The target is protein BTH_I0359 from Burkholderia thailandensis: MQMIYNSPNYCVVEFPPQDGHHAMNSGGYEIVDKNAQREIFIDGELAARFREHVKQLIQAEPSLDEVDEFLGQFDSLMTQPVVLH

The starting antibody Fv, with its heavy chain (HC) and light chain (LC) each numbered sequentially: VH: QVQLVQSGAEVKKPGASVKVSCKASGYTFTSYDINWMRQAPGQGLEWMGWISFLSGYTTYADKFQGRVTFTLDTSISTAYMELSRLRSDDTAVYYCARSEVILGRLEYWGQGTLVTVSS VL: DVVMTQSPLSLPVTLGQPASISCRSSQSSLNSVLSSLLHWYLQKPGQSPQLLIYLVSNRASGVPDRFSGSGSGTDFTLKISRVEAEDVGVYYCMQTSQTPFTFGQGTKLEIK

Folding the sequences together gives this model.
Amino acid sequence: MQMIYNSPNYCVVEFPPQDGHHAMNSGGYEIVDKNAQREIFIDGELAARFREHVKQLIQAEPSLDEVDEFLGQFDSLMTQPVVLH
Amino acid sequence: QVQLVQSGAEVKKPGASVKVSCKASGYTFTSYDINWMRQAPGQGLEWMGWISFLSGYTTYADKFQGRVTFTLDTSISTAYMELSRLRSDDTAVYYCARSEVILGRLEYWGQGTLVTVSS
Amino acid sequence: DVVMTQSPLSLPVTLGQPASISCRSSQSSLNSVLSSLLHWYLQKPGQSPQLLIYLVSNRASGVPDRFSGSGSGTDFTLKISRVEAEDVGVYYCMQTSQTPFTFGQGTKLEIK
């Protein structure tokens, strides 16, 4: 797993695809809203949708504010508090 | 303040094509897609696909693959849906609607465009 | 494709009484995030559809609090606590967890 984005407001950790022989596993992402102290893990179709949009967004050379605005779409899905170990 | 305004009603013969426009205003493009739906008379809603305003990337429902093309003219903030080889069962109201890339909720809808296909 | 099945398809209701609409997904998704990508729309007579509820239970802007949504997994419910004349129309559930995005068949709510 690898942190791929870190701003004052959000961070994103990428989990690479598992080479499973039984299920479509495209890997996943953990997205943290630092201000709300909440997080979400996405996989499957939603992770694929996220990955495709991130490719397009990077090509547009976005600011941190533009990336944070996009990541803010996940706030309505975030029901879990950040787990600190 | 977010508005989606569609082109007017069309009457077509079988075998023709139709191109419906959807002009968007009141928002920035970077986080949203334009979706296309249709609704045959007295029937339910059917999703046809979406196009990203950021990049022009498209996803089509398999049923329409090969007959439908989504395009953009970003200079006038307008999305287009073109449906070719029209059949009588393509008679429907066609809608555009904006969604977030991630959530896919259709918060803002165009007014609809009636396309009638008759011989 | 994911099939969304609504029940009932026709719902006559007396003004002021509660109404309930069921939506079931054919998707056997186990992930609570994916199952939360479920939205409700109302199409009033002669109008475009309008968003009522998104992500199972969140009311869209301007939607009265007599509308509520609930559910998890594959079973979802839209409730209207007290039906008003302006609530007449066809209600659709929609899943956005997997392309193609799919709607339920619609539930026509009428005042009897």

Nothing here has been measured, and every structure and every effect on binding is a model's prediction.

In round 1, HC S31N/Y57S/V101P ranks higher than the starting design and becomes the incumbent. In the first heavy-chain loop, HC S31 makes a backbone hydrogen bond to target Q73; the longer asparagine instead bonds to target E69 and the backbone of E66, and rests against F70. In the third loop, proline keeps valine's contact with target H53 and adds F70, while in the second, serine gives up tyrosine's packing on target E52. Closer engagement of the helix bearing F70 plausibly explains the gain, though no single substitution can be credited.

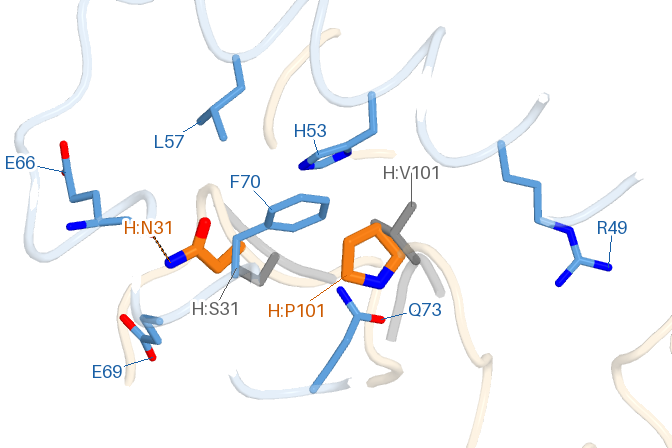
HC V101P and S31N beside target H53, E66, E69 and F70, with old side chains in gray, new ones in orange and target residues in blue. Here and below, any dashes link polar atoms that lie close in one sampled model; the text follows the consensus of the predictions, so the two can differ.

Round 2 combines HC F29S/I102V with LC T99I and ranks about level with the incumbent, which stays. Valine preserves isoleucine's backbone hydrogen bonds to target R49 and Q73 and its place among F50, F70 and F74, so either branched side chain seems to suit this aromatic pocket. HC S29 gains a hydrogen bond to target E69 and LC I99 a backbone bond to target E45, but HC N31 loses its hold on E69 and F70.

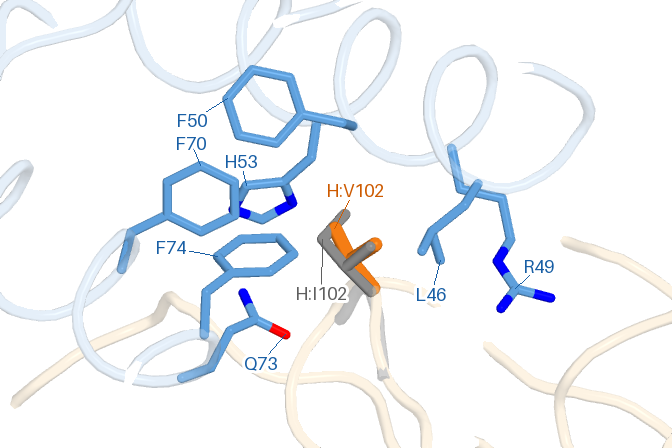
HC I102V among target L46, R49, F50, F70, Q73 and F74.

HC F53Y/E100K/I102V, in round 3, is neither favored nor disfavored by the calculation. Neither ring at HC 53 makes lasting contact, and valine again occupies the pocket. Lysine at HC 100 lies against target Q73 as glutamate does, which suggests that this contact depends little on charge. HC N31 trades target E66, E69 and F70 for a hydrogen bond to H53.

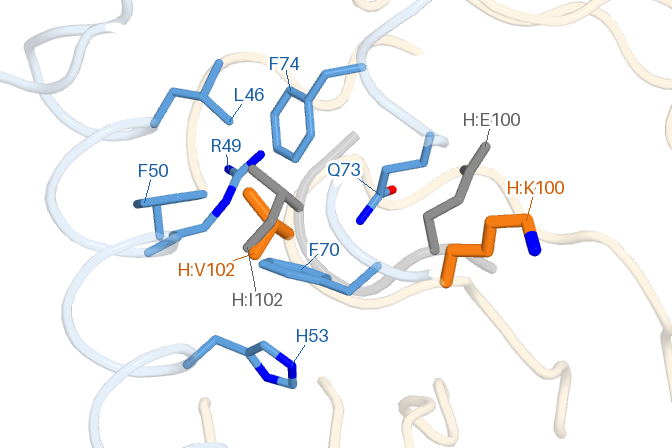
HC I102V and E100K with target R49, F50, H53, F70, Q73 and F74.

Round 4, HC I102V/R105Q, leaves the ranking essentially unchanged. HC 105 has no stable contact as either arginine or glutamine. Valine, one carbon smaller than isoleucine, still reaches all three target phenylalanines and keeps both backbone bonds, further evidence that the two are interchangeable here.

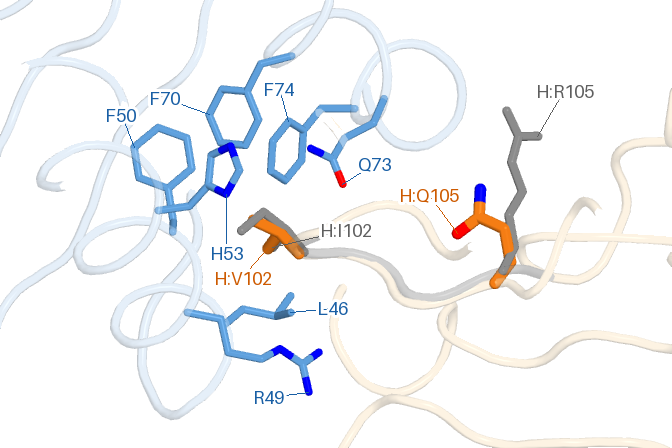
HC I102V and R105Q with target R49, F50, F70, Q73 and F74.

In round 5, HC L54Y/P101S with LC F101R is predicted to impair binding severely. HC L54 lies along target H53, Q56 and L57; tyrosine picks up E52 but leaves the nonpolar L57. Serine at HC 101 hydrogen-bonds to target H53 and loses F70. On the light chain, a phenylalanine resting against target R49 becomes an arginine, placing two positive charges close together. Any of these could contribute.

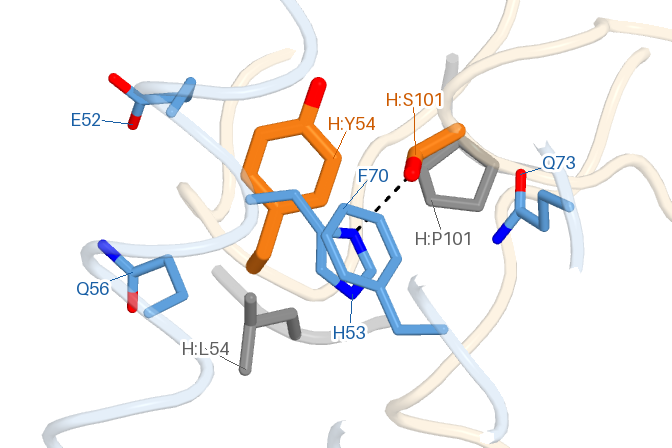
HC L54Y and P101S near target E52, H53, Q56 and F70, with the old binder superimposed on the new pose.

Round 6 pairs HC L54Y/L103A with LC V33I and ranks far lower. HC L103 covers target L46, Q73, F74 and L77, a largely hydrophobic patch, whereas alanine retains only the backbone bond to Q73. HC Y54 forms hydrogen bonds with target H53 but again leaves L57. LC I33 adds target L46 to its contact with I40, apparently too little to replace the packing of two leucines.

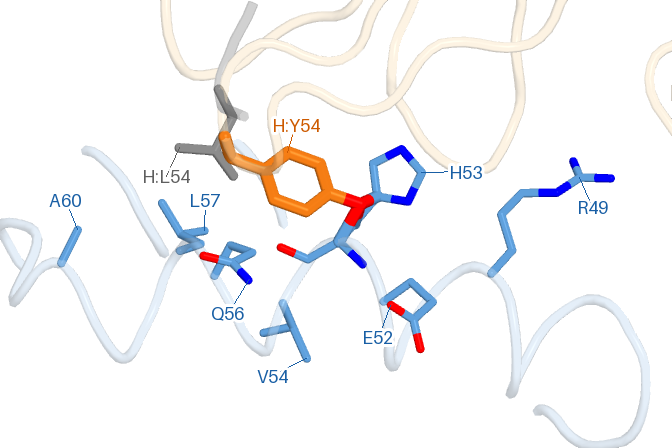
HC L54Y beside target E52, H53, Q56 and L57.

The calculation disfavors round 7, HC N31S/L54S with LC T99I. Serine at HC 31 still bonds to the backbone of target E66 but loses the hydrogen bond to E69 and the contact with F70. Serine at HC 54 only grazes target H53 and A60, and LC I99 hardly reaches target E45. Both serines appear too short to do the work of the residues they replace.

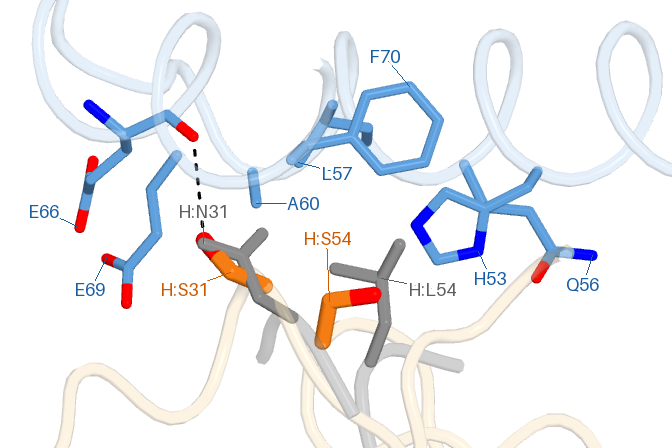
HC N31S and L54S with target H53, Q56, L57, E66, E69 and F70.

HC N31S/F53R/P101V, tried in round 8, ranks lower than the incumbent. Valine at HC 101 touches target H53 and F70 just as proline does, and HC R53 finds no steady partner. The clearest loss is at HC 31, where serine merely brushes target E66, E69 and F70. This points to the asparagine's value, although proline's restraint of the loop may matter too.

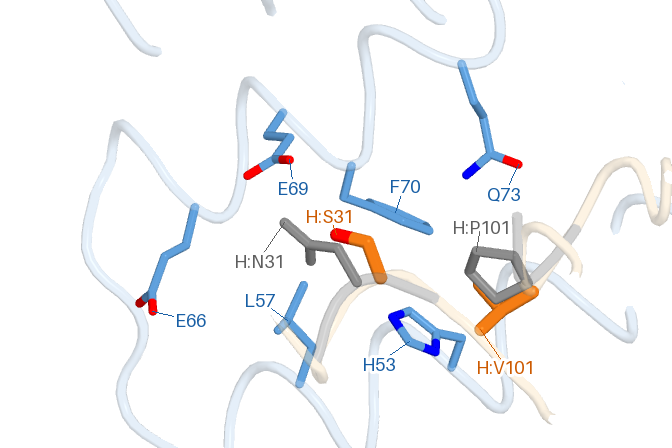
HC P101V and N31S near target H53, E66, E69 and F70.

Round 9, HC D33N/I102V with LC L30G, ranks slightly higher, and all three substitutions are carried forward. Valine keeps the pocket contacts and adds target L46. Neither HC 33 nor LC 30 engages the target steadily before or after, but HC N31 gains a hydrogen bond to target H53 and HC W50 settles against target R49. Since earlier designs with this valine only tied, an indirect effect of the other two substitutions is plausible.

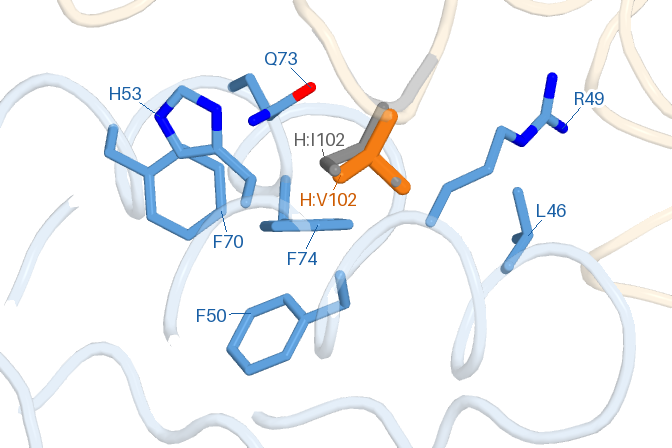
HC I102V surrounded by target L46, R49, F50, F70, Q73 and F74.

In round 10, HC N31S/L54Y/P101R is strongly disfavored. The three original residues all touch target H53 and between them reach Q56, L57, E66, E69 and F70. The variant cannot be placed on the target with confidence, so its contacts offer no reliable explanation.

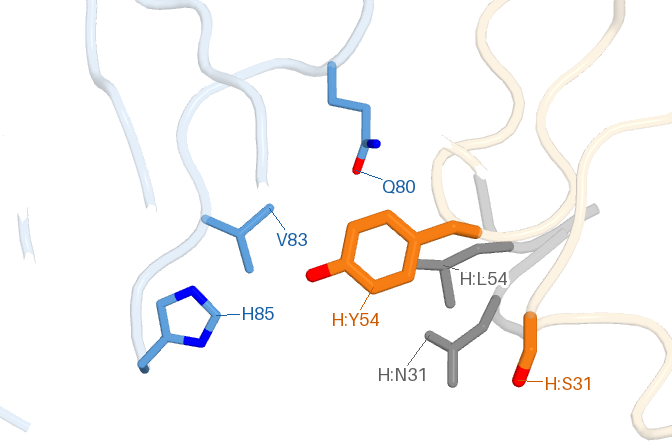
HC L54Y and N31S with target Q80, V83 and H85, the old binder overlaid on the new pose.

Round 11, HC F29S/R105Q, is predicted to improve binding slightly and supplies the new incumbent. Phenylalanine at HC 29 has no lasting target contact, whereas serine hydrogen-bonds to target E69, whose carboxylate is a natural partner for a hydroxyl. HC 105 remains uninvolved. Elsewhere, HC Y32 loses its own bond to E69 and HC L103 gains contact with target L46. Each substitution has already appeared in a tie, so the small benefit may depend on context.

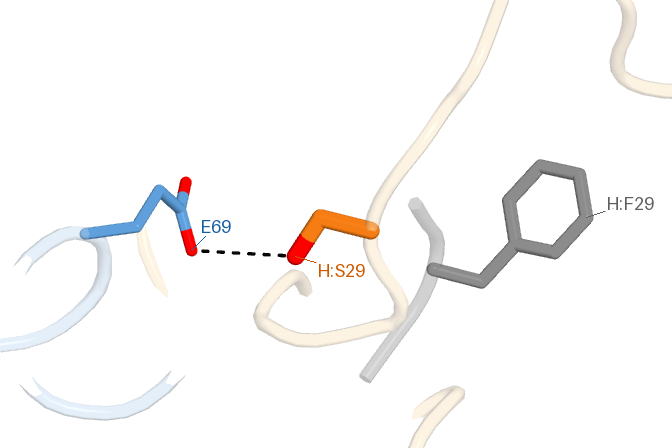
HC F29S next to target E69.

HC S29K with LC T99N ranks lower in round 12. Although lysine is opposite in charge to target E69, it lies against that residue without forming a salt bridge, and the serine's hydrogen bond is gone. Nearby, HC N31 loses target E66, E69 and F70. LC 99 stays marginal, so disruption of the first heavy-chain loop is the likelier cause.

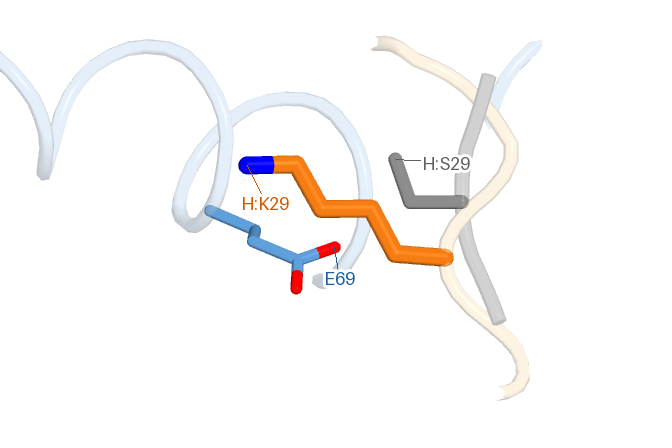
HC S29K next to target E69.

Round 13 introduces HC L54Y/S57G/E100D and falls far below the incumbent. Tyrosine engages only target Q56, where leucine also covers H53 and L57. The shorter aspartate scarcely reaches target Q73, and glycine removes a faint contact with target E52. HC S29 and N31 lose hydrogen bonds as well. Every design containing HC Y54 has ranked far lower, which implicates the bulky ring without isolating it.

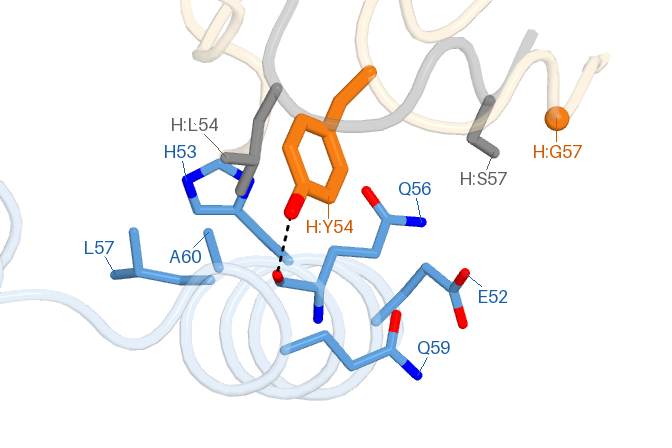
HC L54Y and S57G along target E52, H53, Q56 and L57.

For round 14, HC N31R with LC N31H/S97D, the calculation shows no clear preference, and the incumbent stands. HC R31 replaces asparagine's hydrogen bonds with a salt bridge to target E69 and stays against F70. LC H31 packs against target D43 and L46, while hydrogen bonding to D43 passes to LC S32. LC D97 remains peripheral. The new interactions seem roughly to repay the old.

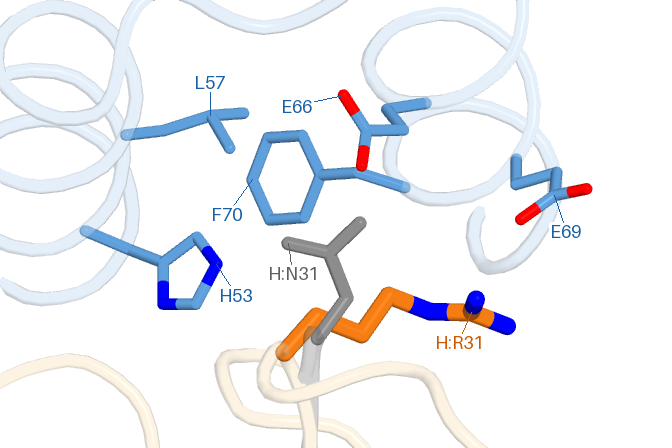
HC N31R with target H53, E66, E69 and F70.

A large loss in binding is predicted for round 15, HC S52Y/L103S with LC T99V. Serine at HC 103 adds a hydrogen bond to target Q73 but abandons L46, F74 and L77. HC Y52 gains packing on target H53 and Q56, and LC V99 a backbone bond to target E45, yet HC S29 and N31 lose hydrogen bonds. Weakening the hydrophobic patch and the polar network together may account for the drop.

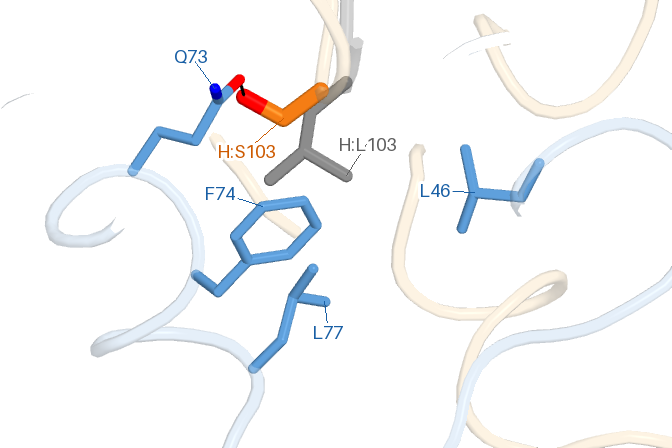
HC L103S facing target L46, Q73, F74 and L77.

Round 16, HC S29E/E100N with LC V33I, is disfavored. Glutamate at HC 29 loses the bond to target E69, as might be expected of two acids, and HC N31 again parts from target E66, E69 and F70. HC N100 hydrogen-bonds to target Q73, and LC I33 meets target I40 as valine does. With designs carrying either charge at HC 29 ranking lower, a small neutral donor seems the better fit.

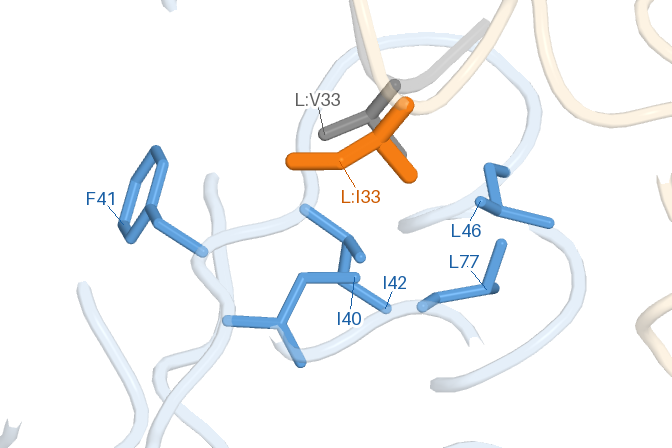
LC V33I near target I40, F41, I42 and L46.

In round 17, HC E100W/L103S with LC T99E roughly ties with the incumbent and is not retained. Serine again gives up leucine's hydrophobic contacts, but tryptophan spreads across target E69, F70 and Q73, and LC L37 reaches target L77. LC E99 forms a salt bridge with target R49, though it sits near the like-charged E45. The loss of HC L103 can apparently be offset when other contacts grow and the first heavy-chain loop keeps its bonds.

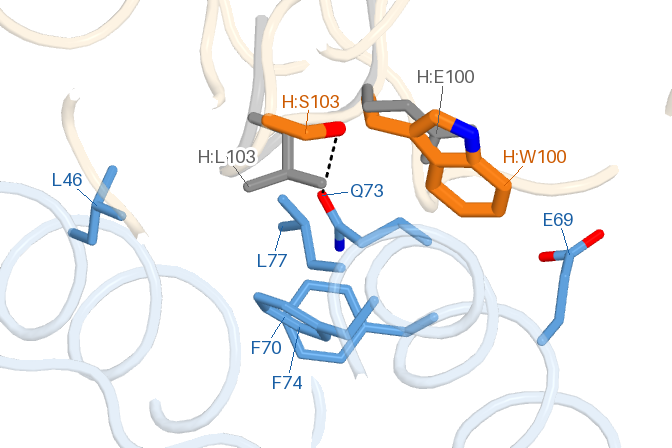
HC L103S and E100W with target L46, E69, F70, Q73, F74 and L77.

HC P101R/L103A with LC T99I ranks far lower in round 18. The substitutions remove the proline that meets target H53 and F70 and the leucine that covers target L46, F74 and L77. No trustworthy pose emerges, so the cause is uncertain, but this also happened in round 10, hinting that arginine is hard to accommodate at HC 101.

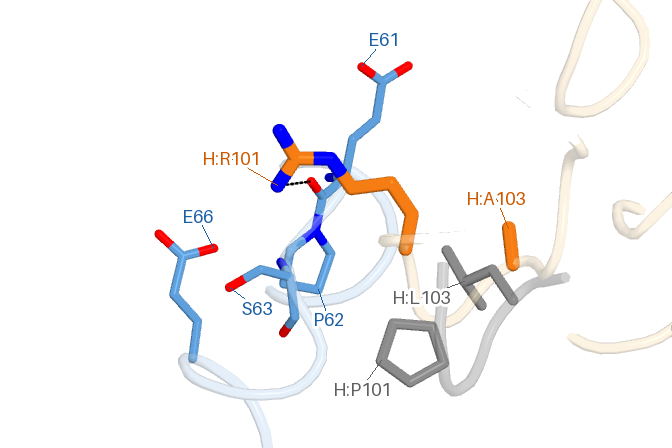
HC P101R and L103A with target E61, P62, S63 and E66, the old binder superimposed on the new pose.

Round 19, HC N31M with LC L55S/S97R, is predicted to impair binding. Methionine lies against target L57 and E66 but makes none of asparagine's hydrogen bonds, and HC S29 loses target E69. LC S55 exchanges packing on target L77 for a hydrogen bond to S76, while LC R97 stays at the fringe. A nonpolar residue in a polar site, and the reverse, may both be costly.

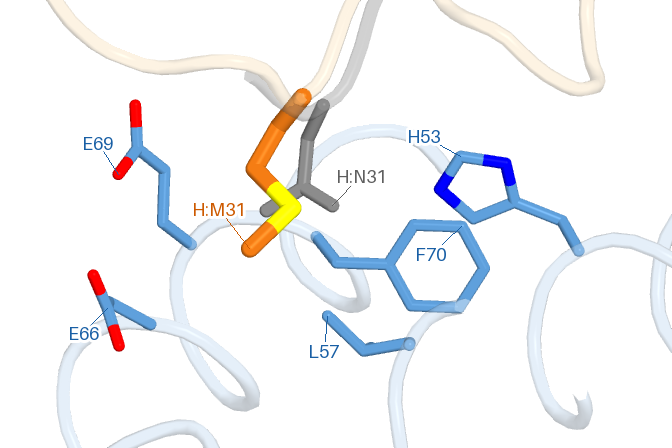
HC N31M among target H53, L57, E66, E69 and F70.

The best design is the incumbent from round 11, which ranks far higher than the start and has a confidently predicted interface. It carries HC F29S/S31N/D33N/Y57S/V101P/I102V/R105Q and LC L30G: VH: QVQLVQSGAEVKKPGASVKVSCKASGYTSTNYNINWMRQAPGQGLEWMGWISFLSGSTTYADKFQGRVTFTLDTSISTAYMELSRLRSDDTAVYYCARSEPVLGQLEYWGQGTLVTVSS VL: DVVMTQSPLSLPVTLGQPASISCRSSQSSGNSVLSSLLHWYLQKPGQSPQLLIYLVSNRASGVPDRFSGSGSGTDFTLKISRVEAEDVGVYYCMQTSQTPFTFGQGTKLEIK

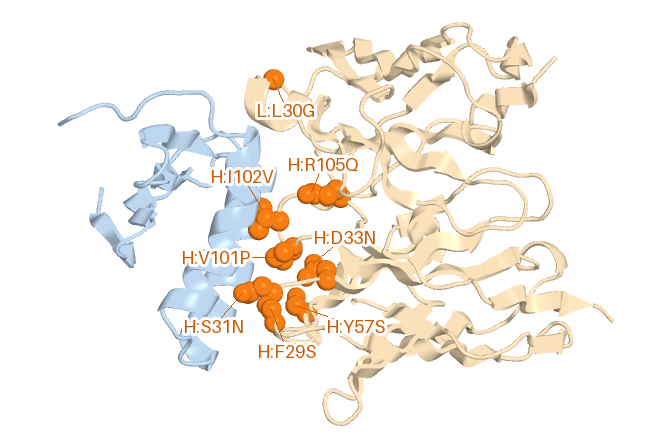
The whole final complex, with the target in pale blue, the binder in pale orange and side chains that differ from the start as orange spheres.

Against this target, the predictions favor a compact hydrophobic tip on the third heavy-chain loop. Proline at HC 101 meets target H53 and F70. Valine or isoleucine at HC 102 sits among target F50, F70 and F74, with backbone bonds to R49 and Q73, and leucine at HC 103 covers target L46, F74 and L77. Another leucine, at HC 54, spans target H53, Q56 and L57.

Beside this core, they favor hydrogen-bond donors facing target E66 and E69: serine at HC 29 and asparagine at HC 31, where arginine is tolerated in one combination. Aliphatic residues at LC 33, 34, 37 and 55 cover target I40, L46 and L77, LC N31 bonds to target D43, and the rings of HC W50 and LC F101 lie against target R49.

The calculation disfavors designs with tyrosine or serine at HC 54, arginine or serine at HC 101, long charged residues at HC 29, serine or methionine at HC 31, or arginine at LC 101 beside target R49. It also disfavors shortening HC L103 without compensating contacts. Because every round changes several residues, these preferences are inferred from combinations, and are firmest where they recur.